# Minibinder mutations at a helical surface of a Ralstonia protein

The surface covered by the binder lay near the C-terminus of the target, an Immunity protein 30 domain-containing protein from Ralstonia. It was mostly helical, with a hydrophobic patch of leucine, valine, proline and methionine bordered by charged residues. Every structure and binding effect described here was computed rather than measured.

Target sequence: MRWRLAYGMRVASIDKMASISKCGRNCKSLFDKTRTPFPASLRSNEMTTGNLEILLEKLRKAVTEEASVAAIDAALFSLSSYHSPQSIEVMLGLLDDSFDADEGMFSLIHAAEAFDDSVYVEHMLVALPSLKNKAPKWSSIIMMRAINNQTTRDALVKAVRAAGPEVKQAVMWLCEKINQRSVEFVSKTLPVMLAAK

Starting 85-residue minibinder: SSPYFDKDDRELLEKFIEYLDTGEKEALERAKAKYEEFAAKHGNDPKAPNGARHIKLIKDLKPLLAMEPEEMLIALVKVIAKIGD

All mutations were in the binder, and every residue numbered above 85 belongs to the target.

## Leucine 73 to glycine

Leu73, in binder helix 4, rested against target Val186 and Ser187. With glycine there, the design was predicted to be a far better binder than the start, and the mutation was kept.

Gly73 only grazed Val186 and Leu190, while binder Tyr4 gained contact with target Lys197. Removing the side chain may have let the helix settle more comfortably against the target.

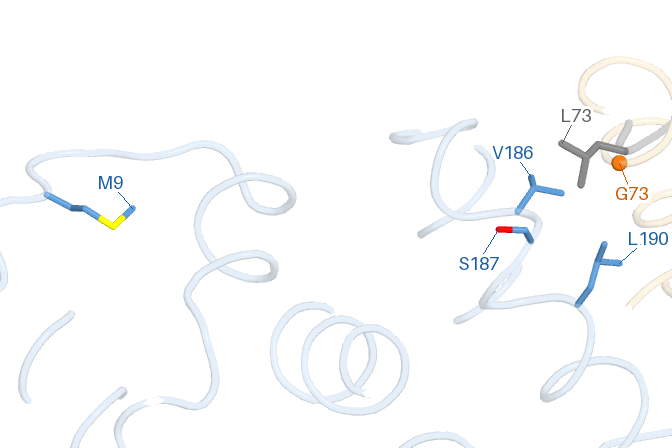
Leucine 73 to glycine beside target Met9, Val186, Ser187 and Leu190, with the old side chain gray, the new residue orange and the target blue. Here and below, any dashes link polar atoms that lie close in one sampled model; the text follows the consensus of the predictions, so the two can differ.

## Glutamate 14 to histidine, aspartate 21 to glutamine, valine 77 to alanine

In helix 1, Glu14 formed a salt bridge with target Arg161 and Asp21 brushed Arg153. In helix 4, Val77 contacted Val186, Leu190 and Met193. When the three mutations entered the best design so far, predicted binding improved, and all were carried forward.

His14 lay against Leu194, Gln21 met Ser187 and hydrogen-bonded to its backbone, and Ala77 retained Met193. Binder Ile17 lost contact with Leu194. The new interactions may have outweighed those lost, but no single mutation could be credited.

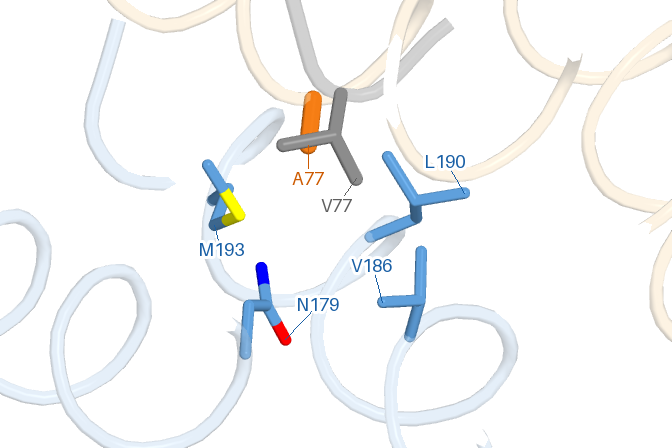
Valine 77 to alanine beside target Asn179, Val186, Leu190 and Met193.

## Leucine 76 to glutamine

Leu76, in helix 4, sat against target Leu190. With glutamine in its place, predicted binding was far worse, so leucine stayed.

The complex could not be modelled reliably, leaving the new contacts unknown. A polar amide probably suited this hydrophobic spot poorly, since burying it costs hydrogen bonds to water.

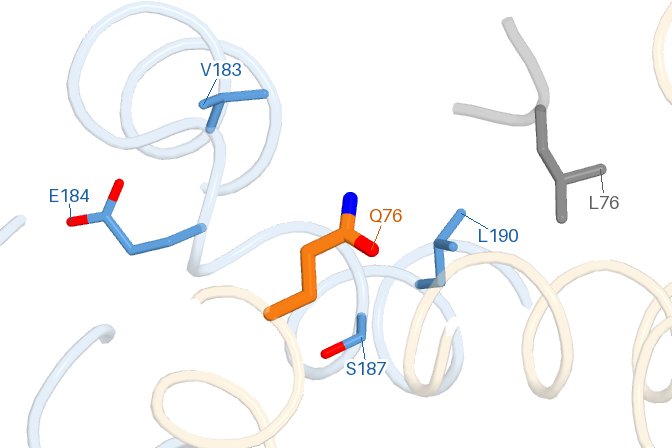
Leucine 76 to glutamine, overlaid on the earlier design's pose, with target Val183, Glu184, Ser187 and Leu190.

## Leucine 20 to phenylalanine

Leu20, in helix 1, lightly touched target Ser187 and Leu190. Phenylalanine gave what was expected to be a far poorer binder than the best design so far, and was dropped.

Phe20 contacted Leu190, Met193, Leu194 and Lys197, with a backbone hydrogen bond to the last. However, binder Arg10 lost its hydrogen bond to Lys197, Gln21 its packing against Ser187, and Ile80 its contact with Leu194. The ring apparently shifted the binder, gaining local contacts at the expense of others.

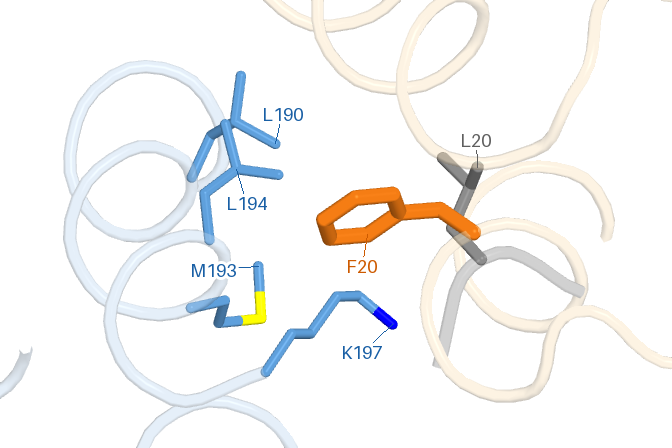
Leucine 20 to phenylalanine, with the old binder overlaid on the new pose, beside target Leu190, Met193, Leu194 and Lys197.

## Isoleucine 17 to methionine, glutamine 21 to leucine, leucine 76 to isoleucine

Ile17, in helix 1, covered target Leu190 and Pro191, Gln21 hydrogen-bonded to Ser187, and Leu76 met Leu190. When these mutations were introduced, computed binding declined sharply, and none was kept.

Met17 added Leu194 to its contacts, Ile76 still met Leu190, and Leu21 touched Ser187 without the hydrogen bond. That missing bond or the altered side-chain shapes could have been responsible, but their effects could not be separated.

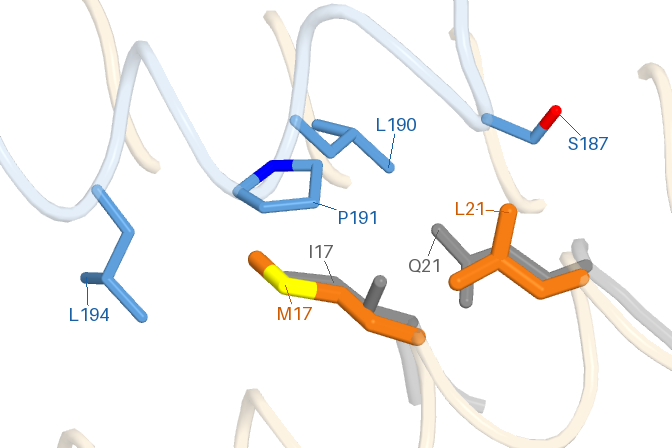
Isoleucine 17 to methionine and glutamine 21 to leucine beside target Ser187, Leu190, Pro191 and Leu194.

## Arginine 10 to phenylalanine, alanine 77 to tryptophan, isoleucine 83 to tryptophan

Arg10, in helix 1, lay against the like-charged target Arg161 and hydrogen-bonded to the backbones of Leu194 and Lys197. Ala77 touched Met193, and the backbone of loop residue Ile83 bonded to Lys197. Under these mutations, predicted binding was about the same, and they were set aside.

Phe10 met Leu194, while Trp77 reached Asn179, Gln180, Val186 and Met193. Trp83 kept the backbone bond to Lys197, and binder Ile80 gained one. Gains and losses may have cancelled.

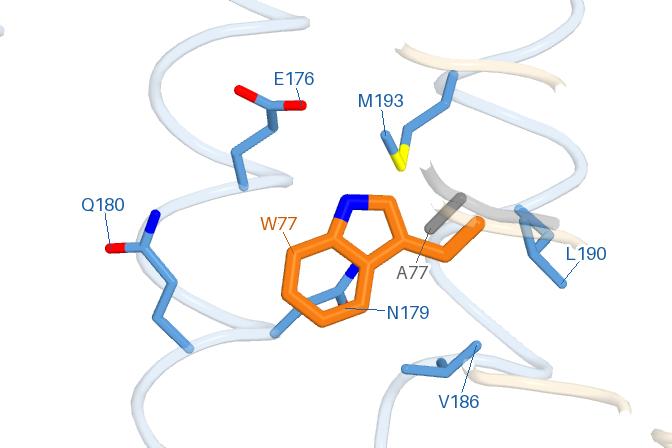
Alanine 77 to tryptophan beside target Glu176, Asn179, Gln180, Val186, Leu190 and Met193.

## Isoleucine 17 to alanine

Ile17 rested on target Leu190 and Pro191. The alanine design was predicted to be a far poorer binder, so isoleucine stayed.

Ala17 scarcely reached Leu190 and Leu194, although binder Leu20 now leaned on Leu190. A methyl group was probably too small to cover this part of the hydrophobic patch.

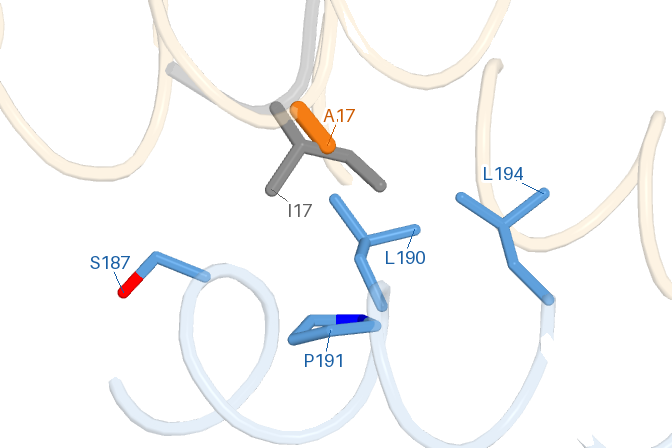
Isoleucine 17 to alanine beside target Ser187, Leu190, Pro191 and Leu194.

## Glycine 23 to glutamine, arginine 30 to lysine, alanine 40 to lysine

Binder Gly23, in a loop, and Arg30 and Ala40, in helix 2, made no lasting contact with the target. When all three were mutated, modelled binding held steady, and the mutations were not retained.

The new residues also stayed off the target, which probably explained the outcome, although binder Ile83 gained packing against Lys197.

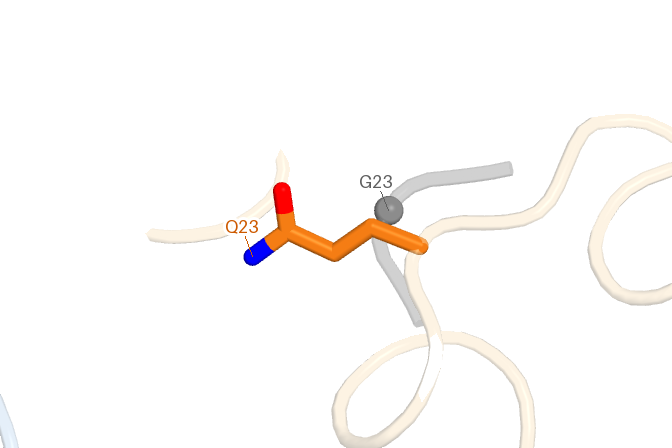
Glycine 23 to glutamine, with no target residue near enough to draw.

## Phenylalanine 5 to valine

Phe5, in the binder's N-terminal loop, contacted target Leu194 and Lys197. With valine there, predicted binding was better, and this became the best design so far.

Val5 touched only Lys197, and binder Tyr4 lost its contact with that residue. These changes did not explain the improvement.

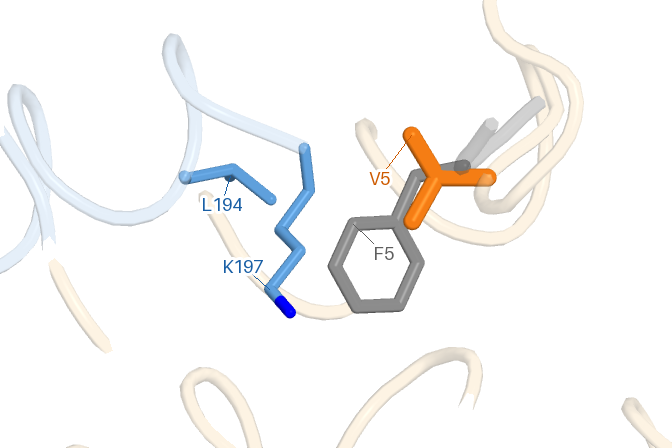
Phenylalanine 5 to valine beside target Leu194 and Lys197.

## Alanine 81 to lysine

Ala81, in helix 4, hydrogen-bonded through its backbone to target Lys197. The lysine design was predicted to be on par with the best design so far and was not adopted.

Lys81 kept that bond, contacted Met172 and formed a salt bridge with Glu176. The cost of desolvating and ordering a flexible lysine may have offset the attraction.

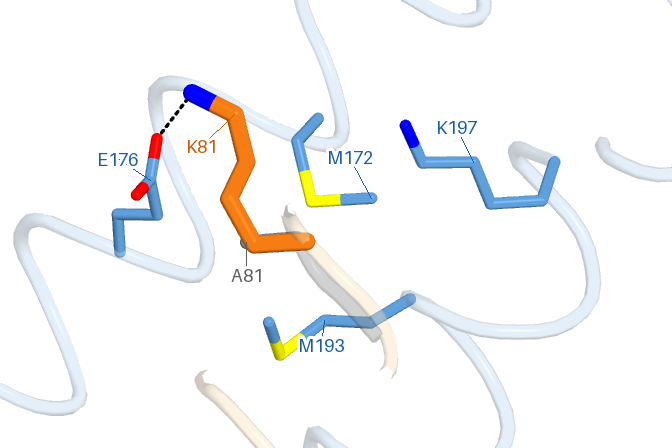
Alanine 81 to lysine beside target Met172, Glu176, Met193 and Lys197.

## Isoleucine 74 to valine

Ile74, in helix 4, leaned on target Val183. When valine was introduced, computed binding held steady, and isoleucine was retained.

Val74 only skimmed Val183 and Val186, suggesting that close packing here contributed little.

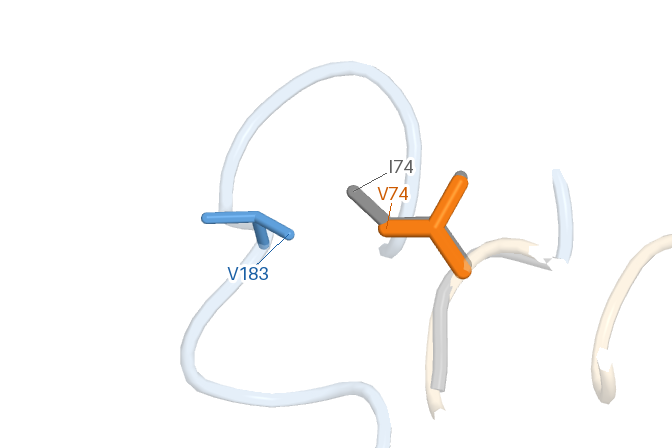
Isoleucine 74 to valine beside target Val183.

## Leucine 20 to asparagine

Leu20 made glancing contact with target Ser187 and Leu190. Under the mutation to asparagine, predicted binding was essentially unaffected, and leucine stayed.

Asn20 settled against both residues, while binder Ile17 gained contact with Leu194 and Ala81 with Glu176. Position 20 seemed to tolerate polarity more readily than the bulk of phenylalanine.

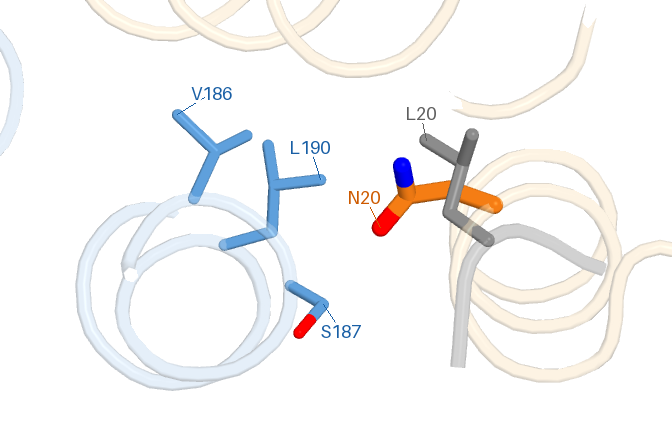
Leucine 20 to asparagine beside target Val186, Ser187 and Leu190.

## Isoleucine 74 to methionine

Ile74 had target Val183 as its packing partner. Methionine gave a design expected to bind about as well as the best so far, and was not kept.

Met74 reached both Val183 and Val186. Together with the valine result, this suggested a position tolerant of different hydrophobic shapes.

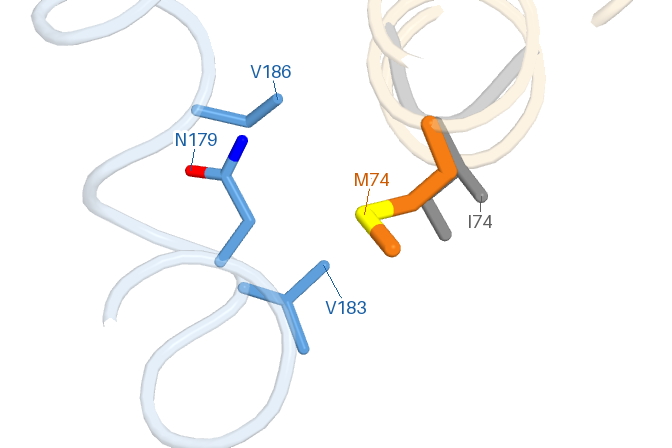
Isoleucine 74 to methionine beside target Asn179, Val183 and Val186.

## Glutamine 21 to arginine, isoleucine 74 to serine, isoleucine 80 to glutamate

Gln21 hydrogen-bonded to target Ser187, Ile74 touched Val183, and Ile80, in helix 4, covered Met193 and Leu194. When these mutations were introduced, predicted binding fell steeply, and all were discarded.

No dependable bound arrangement emerged. Placing a charged glutamate against Met193 and Leu194 was a plausible cause, though either of the other mutations could have contributed.

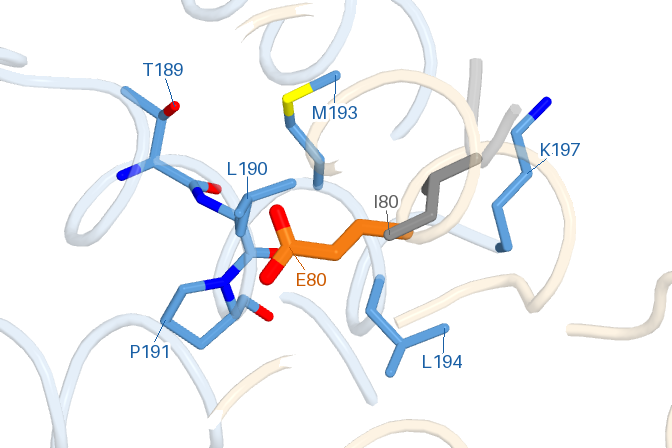
Isoleucine 80 to glutamate, overlaid on the earlier design's pose, with target Thr189, Leu190, Pro191, Met193, Leu194 and Lys197.

## Arginine 10 to aspartate

Arg10 bonded to the backbones of target Leu194 and Lys197 while sitting beside the positive Arg161. Under this charge reversal, modelled binding was about the same, and arginine remained.

Asp10 only brushed Leu194, which binder Val5 now contacted. Relief from repulsion may have balanced the lost hydrogen bonds, or the position may simply have mattered little.

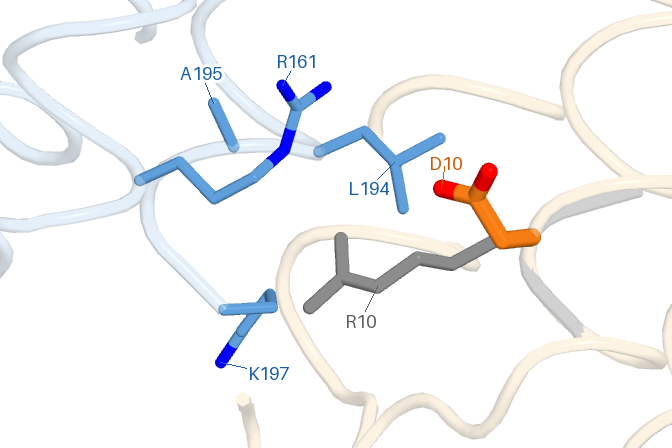
Arginine 10 to aspartate beside target Arg161, Leu194, Ala195 and Lys197.

## The best design and what the predictions favored

The best design overall combined leucine 73 to glycine, glutamate 14 to histidine, aspartate 21 to glutamine, valine 77 to alanine and phenylalanine 5 to valine. It was predicted to bind far better than the start.

Final sequence: SSPYVDKDDRELLHKFIEYLQTGEKEALERAKAKYEEFAAKHGNDPKAPNGARHIKLIKDLKPLLAMEPEEMGIALAKVIAKIGD

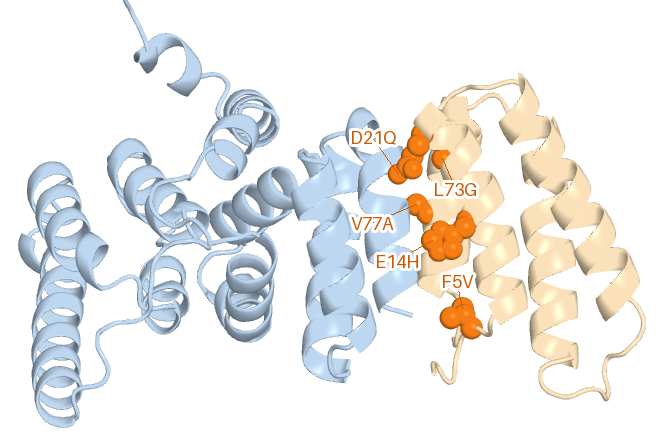
The final complex, with the target pale blue, the binder pale orange and side chains that differ from the start as orange spheres.

The predictions favored aliphatic side chains from helices 1 and 4 over the target's hydrophobic patch: Ile17 on Leu190 and Pro191, Leu76 on Leu190 and, on less direct evidence, Ile80 on Met193 and Leu194. They preferred smaller residues at two other binder positions, glycine at 73 and valine at 5. His14, Ala77 and Gln21, with its hydrogen bond to Ser187, were favored as a group.

Binder positions 10, 74 and 81 tolerated the replacements tried, and an added salt bridge brought no clear predicted gain. The changes to avoid were alanine at 17, a polar side chain at 76, a bulky ring at 20 and, tentatively, a charge at 80 or loss of the hydrogen bond from 21.